# Editing a nanobody against a Pseudomonas DUF3630 family protein

The starting design is a 118-residue nanobody modelled against the strands and adjoining loops of a DUF3630 family protein from Pseudomonas, possibly a single domain of it. All structures and effects on binding described here are computed rather than measured.

Target sequence: MADSDIHLSDSSDGELFKRIADELQQTLNGTWTTQACGLDQYYRDLAVDGQVITLHLEHYLGIMLLVEDADSQWVASERFQAVVRRLQKA

Starting design: EVQLVESGGGVVQPGGSLRLSCAASGFTLSSYYMAWYRQAAGIERELIASIGRKGNTYYVDSVKGRFTISRDNSENTMYLQMNSLRAEDTGLYYCARIDLGYDFRVYWGQGTLVTVSS

Numbering is sequential along each chain and follows no antibody scheme. In the binder's CDR1 and CDR2, Tyr33, Arg53, Asn56 and Tyr58 meet an acidic stretch of the target containing Asp3, Asp5, His7 and Asp10. In CDR3, Ile98 and Leu100 cover the target's Leu61, Met64 and Leu66, while Tyr102 and Phe104 lie near its Tyr43 and His56. Framework residues Tyr37 and Glu44 reach the target loop bearing His59 and Tyr60.

Each round edits the best design so far, called the template.

## 1. Phenylalanine 104 to isoleucine

The binder's Phe104 rests against the target's Gln41, His56 and Glu58. With isoleucine in its place, binding is predicted to be reduced, and the starting design remains the template.

The variant has no reliable pose from which to read contacts. In this background, the smaller, branched side chain may replace the ring's packing poorly.

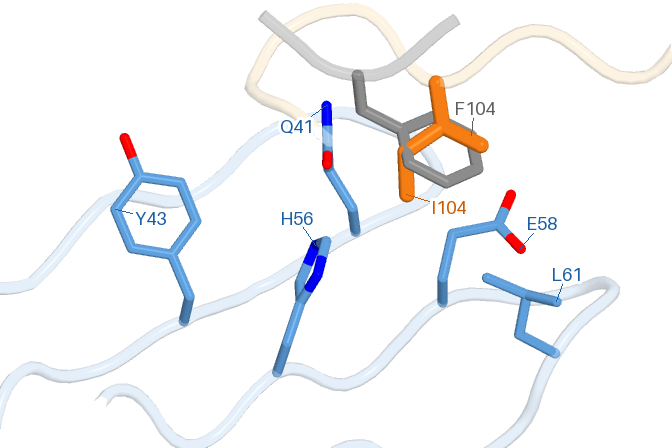
Phenylalanine 104 to isoleucine, with the old side chain in gray, the new one in orange, and target residues including Gln41, His56 and Glu58 in blue. The close-ups each come from a single predicted structure, whose polar contacts are dashed; only those that persist from model to model count as bonds in the text.

## 2. Tyrosine 33 to arginine

In CDR1, Tyr33 lies against the target's Asp5 and Met64 and hydrogen-bonds to its His7. The edit to arginine is predicted to improve binding, and it enters the template.

Arg33 forms salt bridges with Asp3 and Asp5, bonds to the Asp5 backbone and still touches Met64. Elsewhere, the binder's Ser50 gains a hydrogen bond to His7, and its Arg53 to the target's Ser4. Arginine seems suited to a site where acids border a nonpolar patch, since it carries a positive tip on an aliphatic stem.

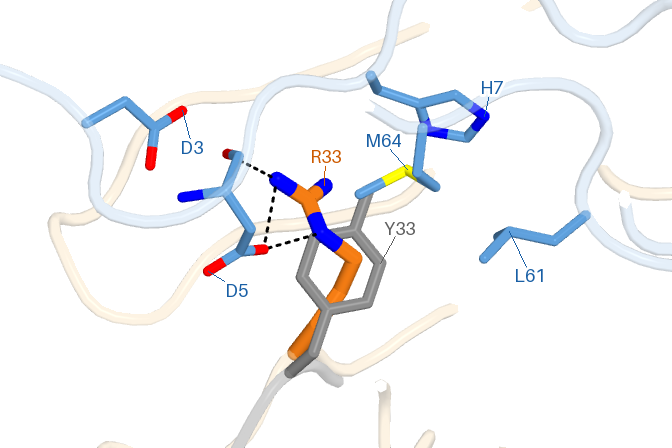
Tyrosine 33 to arginine beside the target's Asp3, Asp5, His7 and Met64.

## 3. Phenylalanine 104 to lysine

Lysine replaces the binder ring that contacts the target's Gln41, His56 and Glu58. With this edit, predicted binding comes out far weaker than for the template, which keeps Phe104.

The complex cannot be modelled with confidence. Any attraction to Glu58 apparently fails to make up for exchanging a nonpolar ring for a flexible, charged chain.

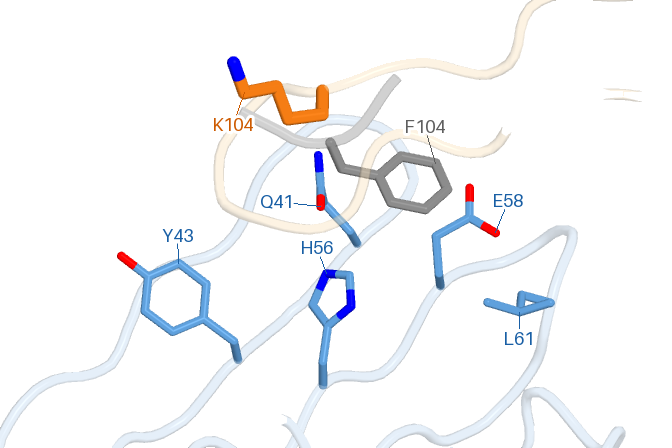
Phenylalanine 104 to lysine beside the target's Gln41, His56 and Glu58.

## 4. Serine 50 to histidine

Ser50, in CDR2, hydrogen-bonds to the target's His7. The edit to histidine is best read as a large downgrade to predicted binding, and it is dropped.

No dependable pose emerges. One possibility is that an imidazole ring crowds a space that fits serine's small hydroxyl.

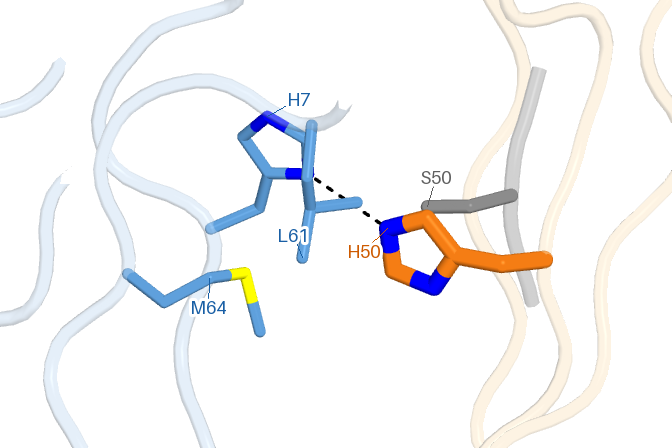
Serine 50 to histidine near the target's His7, Leu61 and Met64.

## 5. Lysine 54 to glycine

The binder's Lys54 leans on Met1 and Asp3 at the target's N-terminus. With the edit to glycine applied, binding is expected to be enhanced, and Gly54 joins Arg33 in the template.

Gly54 only grazes Asp3. The binder's Asn56 also loses its bond to the target's Asp5 backbone, and its Tyr102 leaves the target's Ala36. These contacts do not explain the gain, although glycine may let CDR2 turn with less strain.

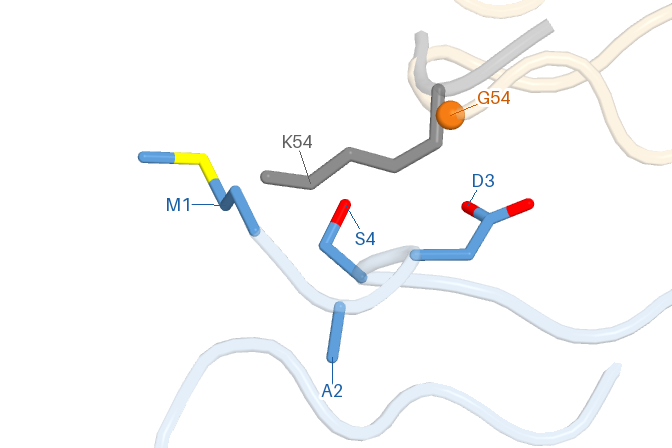
Lysine 54 to glycine beside the target's Met1, Ala2, Asp3 and Ser4.

## 6. Tyrosine 102 to aspartate

In CDR3, Tyr102 sits against the target's Tyr43 and hydrogen-bonds to its Asp45. Changing it to aspartate is predicted to impair binding, so tyrosine stays.

Asp102 makes only glancing contact with the target's Gln41 and Tyr43. The binder's Phe104 loses the target's His56, though framework Trp108 gains contact with the target's Tyr60. The likely costs are lost aromatic packing and a negative charge near Asp45.

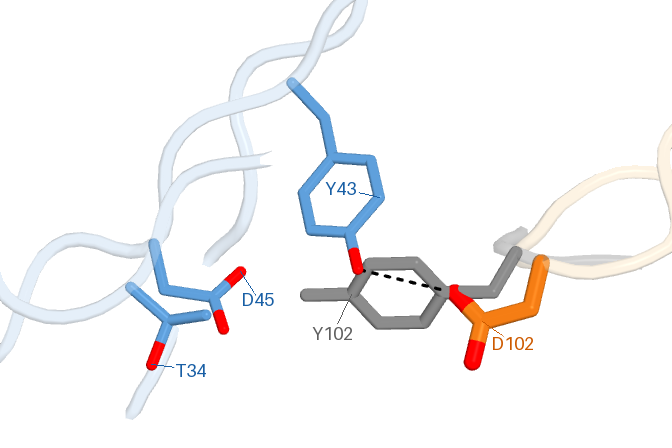
Tyrosine 102 to aspartate near the target's Thr34, Tyr43 and Asp45.

## 7. Serine 50 to tyrosine and leucine 100 to histidine

The binder's Ser50 bonds to the target's His7, while its Leu100 contacts the target's Asp5, Met64 and Leu66. With both edits, computed binding comes out far weaker than for the template, and neither is kept.

The variant's placement is uncertain. Crowding at position 50 and a polar ring on a nonpolar patch at position 100 are both plausible causes, and this round cannot separate them.

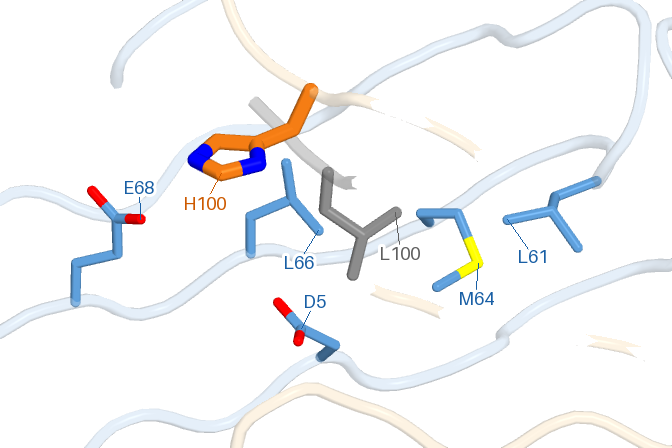
Leucine 100 to histidine among the target's Asp5, Leu61, Met64 and Leu66.

## 8. Tyrosine 58 to phenylalanine

Tyr58 of CDR2 lies along the target's His7, Ser9 and Asp10, hydrogen-bonding to the side chain and backbone of Asp10. Phenylalanine amounts to a neutral edit for predicted binding, and the template retains tyrosine.

Phe58 keeps the packing without the hydrogen bonds, which suggests that the ring matters more than its hydroxyl.

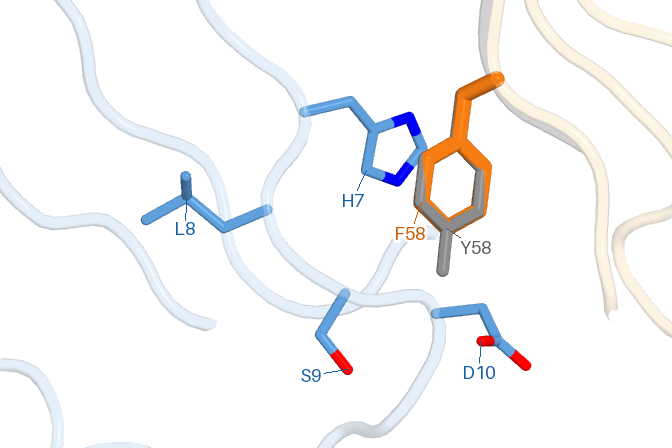
Tyrosine 58 to phenylalanine alongside the target's His7, Ser9 and Asp10.

## 9. Tyrosine 58 to glutamine and phenylalanine 104 to histidine

In the template, Tyr58 covers the target's His7, Ser9 and Asp10, and Phe104 meets the target's His56 and Glu58. With both edits applied, modelled binding is much reduced, and the pair is discarded.

There is no trustworthy pose to inspect. Each edit gives up nonpolar surface, which may matter, but neither can be blamed individually.

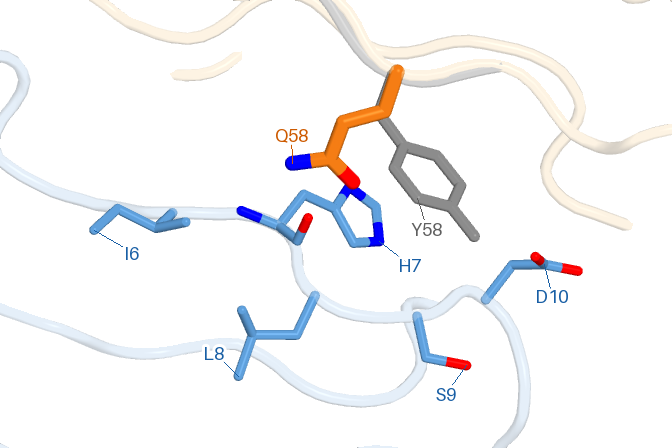
Tyrosine 58 to glutamine, overlaid on the template's pose, near the target's His7, Ser9 and Asp10.

## 10. Tyrosine 58 to histidine

Histidine puts a smaller ring where the binder's Tyr58 meets the target's His7, Ser9 and Asp10. This edit is expected to impair binding and is not carried forward.

His58 hydrogen-bonds to His7 and Asp10 but packs only against His7, and the binder's Ser50 loses its own bond to His7. As with phenylalanine, broad ring contact appears to count for more than hydrogen bonding.

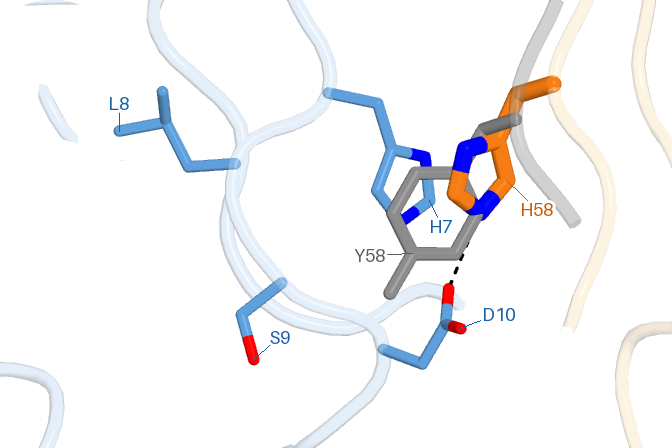
Tyrosine 58 to histidine alongside the target's His7, Ser9 and Asp10.

## 11. Tyrosine 58 to glutamate

The same binder ring, lying over the target's His7, Ser9 and Asp10, now becomes an acid. With glutamate, predicted binding comes out far weaker than for the template, which is unchanged.

No convincing arrangement is found. Glutamate probably both forfeits the ring's packing and repels Asp10.

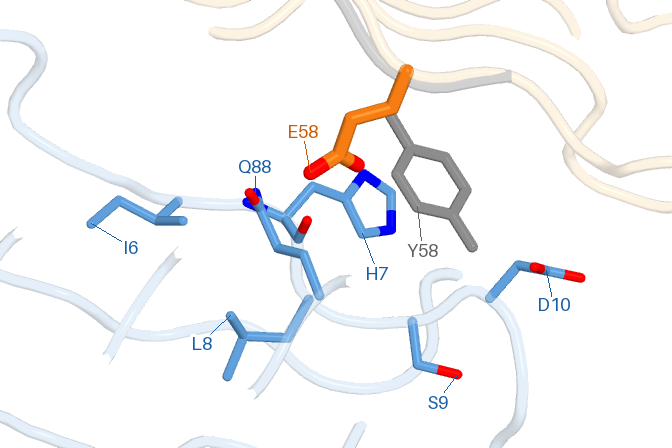
Tyrosine 58 to glutamate, overlaid on the template's pose, near the target's His7, Ser9 and Asp10.

## 12. Serine 50 to glutamate

Glutamate replaces the binder serine that bonds to the target's His7. The edit counts as a large downgrade to modelled binding, so Ser50 remains.

The new contacts cannot be assigned reliably. Since histidine and glutamate differ in chemistry yet fare alike, limited room is the simplest inference.

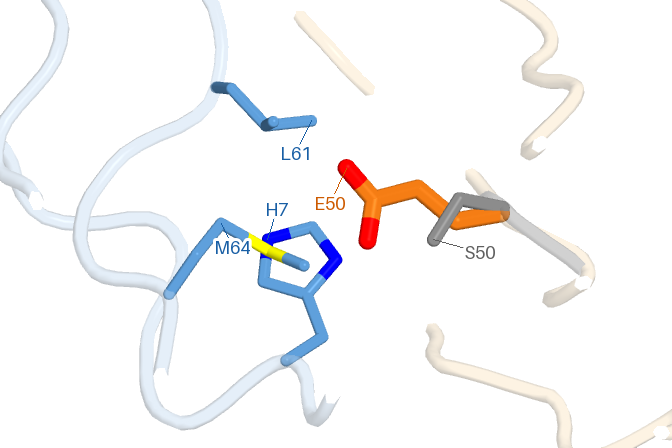
Serine 50 to glutamate, overlaid on the template's pose, near the target's His7, Leu61 and Met64.

## 13. Leucine 100 to tyrosine

Leu100 of CDR3 nestles against the target's Asp5, Met64 and Leu66. With tyrosine there, binding is predicted to be reduced, and leucine is retained.

Tyr100 keeps those partners, hydrogen-bonds to Asp5 and reaches the target's His56 and Leu61, while framework Trp108 meets the target's Tyr60. However, the binder's Tyr102 loses its hold on the target's Tyr43 and Asp45. The larger ring may gain its contacts at its neighbour's expense.

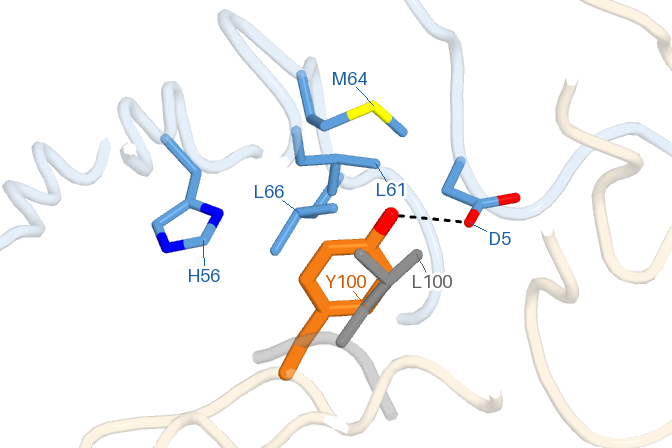
Leucine 100 to tyrosine among the target's Asp5, His56, Leu61, Met64 and Leu66.

## 14. Arginine 33 to tyrosine

The template's Arg33 forms a salt bridge with the target's Asp5 and touches its Met64. Restoring tyrosine is predicted to impair binding severely, so arginine stays.

The pose becomes uncertain, plausibly because the charge pairing is lost. This variant differs from the starting design only by Gly54, so the benefit of that glycine may depend on Arg33.

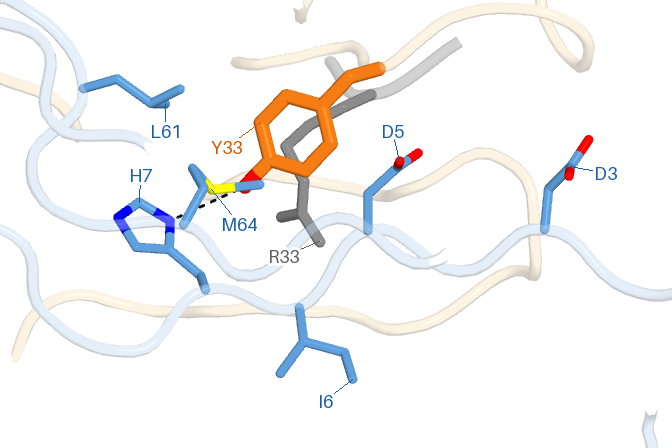
Arginine 33 to tyrosine beside the target's Asp3, Asp5, His7 and Met64.

## 15. Phenylalanine 104 to arginine

The binder's Phe104 presses on the target's His56 and Glu58. With arginine, computed binding comes out weaker than for the template, and the edit is set aside.

Arg104 forms salt bridges with the target's Asp40 and Glu58 and touches its Tyr60, but leaves His56. The binder's Arg33, Tyr102 and Val106 gain contacts with the target's Leu61, Gln41 and Tyr60, respectively. Hydrogen bonds from binder Glu44 to target His59 and from Tyr102 to target Asp45 disappear. The new charge pairs apparently do not repay this rearrangement.

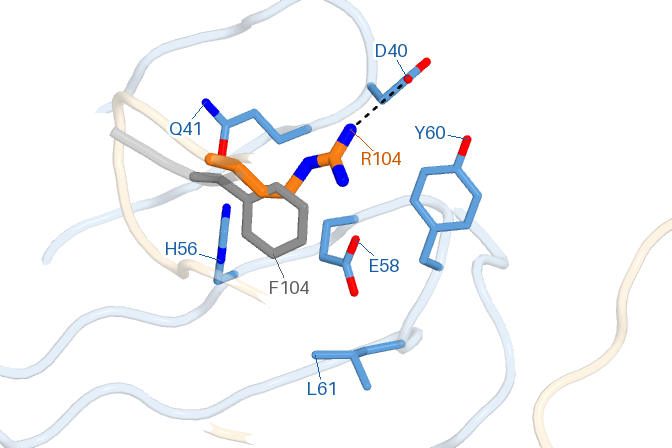
Phenylalanine 104 to arginine among the target's Asp40, His56, Glu58 and Tyr60.

## 16. Phenylalanine 104 to isoleucine and valine 106 to leucine

In CDR3, Phe104 contacts the target's His56 and Glu58, whereas Val106 has no consistent partner. Together the edits represent an upgrade to predicted binding, and both enter the template.

Ile104 keeps His56 and Glu58, adds the target's Leu61, and bonds through its backbone to the target's Gln41. Leu106 merely brushes the target's Glu58 and Tyr60. Binder Leu47 gains packing on target Asp10, and binder Tyr102 on target Asp45 and Thr54.

The pair may seat CDR3 better. Isoleucine alone is unfavourable in round 1, but the template has since changed at positions 33 and 54, so Leu106 cannot take sole credit.

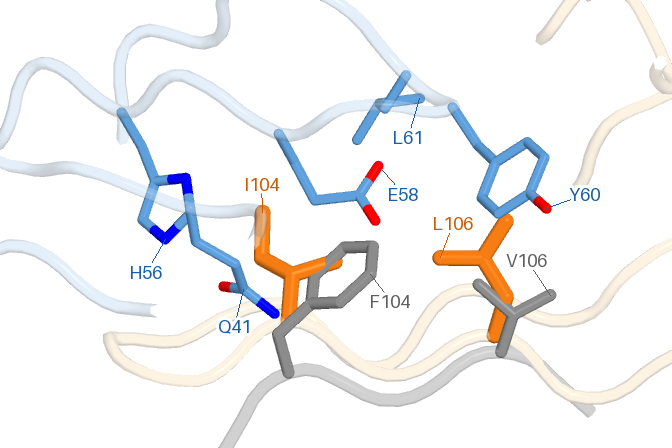
Phenylalanine 104 to isoleucine and valine 106 to leucine near the target's Gln41, His56, Glu58, Tyr60 and Leu61.

## 17. Glycine 52 to serine

Gly52, in CDR2, scarcely reaches the target's Asp5. With the edit to serine applied, binding is expected to be maintained, and the template keeps glycine.

Ser52 hydrogen-bonds to the target's Asp3, while framework Glu44 loses its hydrogen bond and packing with the target's Tyr60. The gain and losses may cancel.

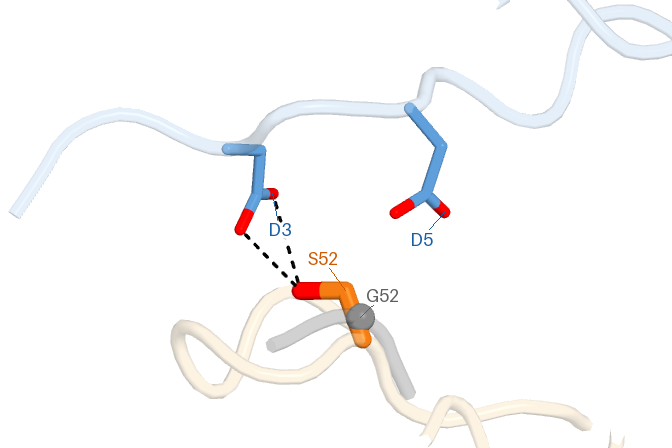
Glycine 52 to serine beside the target's Asp3 and Asp5.

## The resulting design and the target's preferences

The best design overall comes from round 16 and carries Arg33, Gly54, Ile104 and Leu106. It is predicted to bind far better than the starting design, with moderate confidence in the modelled interface.

Final design: EVQLVESGGGVVQPGGSLRLSCAASGFTLSSYRMAWYRQAAGIERELIASIGRGGNTYYVDSVKGRFTISRDNSENTMYLQMNSLRAEDTGLYYCARIDLGYDIRLYWGQGTLVTVSS

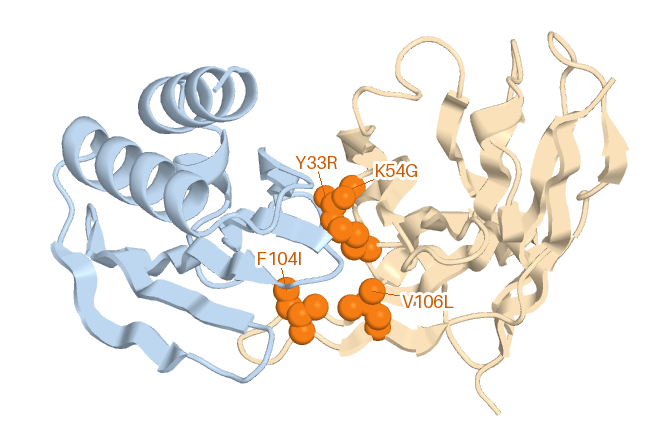
The whole final complex, with the target in pale blue, the binder in pale orange, and side chains that differ from the start as orange spheres.

The predictions favor positive charge facing the target's Asp5, supplied by the binder's Arg33 and Arg53, although nearby position 54 does better as glycine than lysine when Arg33 is present. Along the target's His7 to Asp10, they favor a small serine at binder position 50 and a tyrosine or phenylalanine ring at 58.

In CDR3, the preferred design places aliphatic Ile98 and Leu100 over the target's Leu61, Met64 and Leu66, and aromatic Tyr102 against its Tyr43 and Asp45. Binder position 104 fares best with a nonpolar side chain, either phenylalanine or, better, isoleucine accompanied by Leu106. Framework Tyr37, Glu44 and Trp108 hold the target's His59–Tyr60 loop in the model, though no edit tests them.

The predictions argue against larger side chains at binder position 50, acids at 58 and 102, tyrosine at 100, and positive charge at 104. They also suggest that an added hydrogen bond or salt bridge is worth little when it displaces existing packing.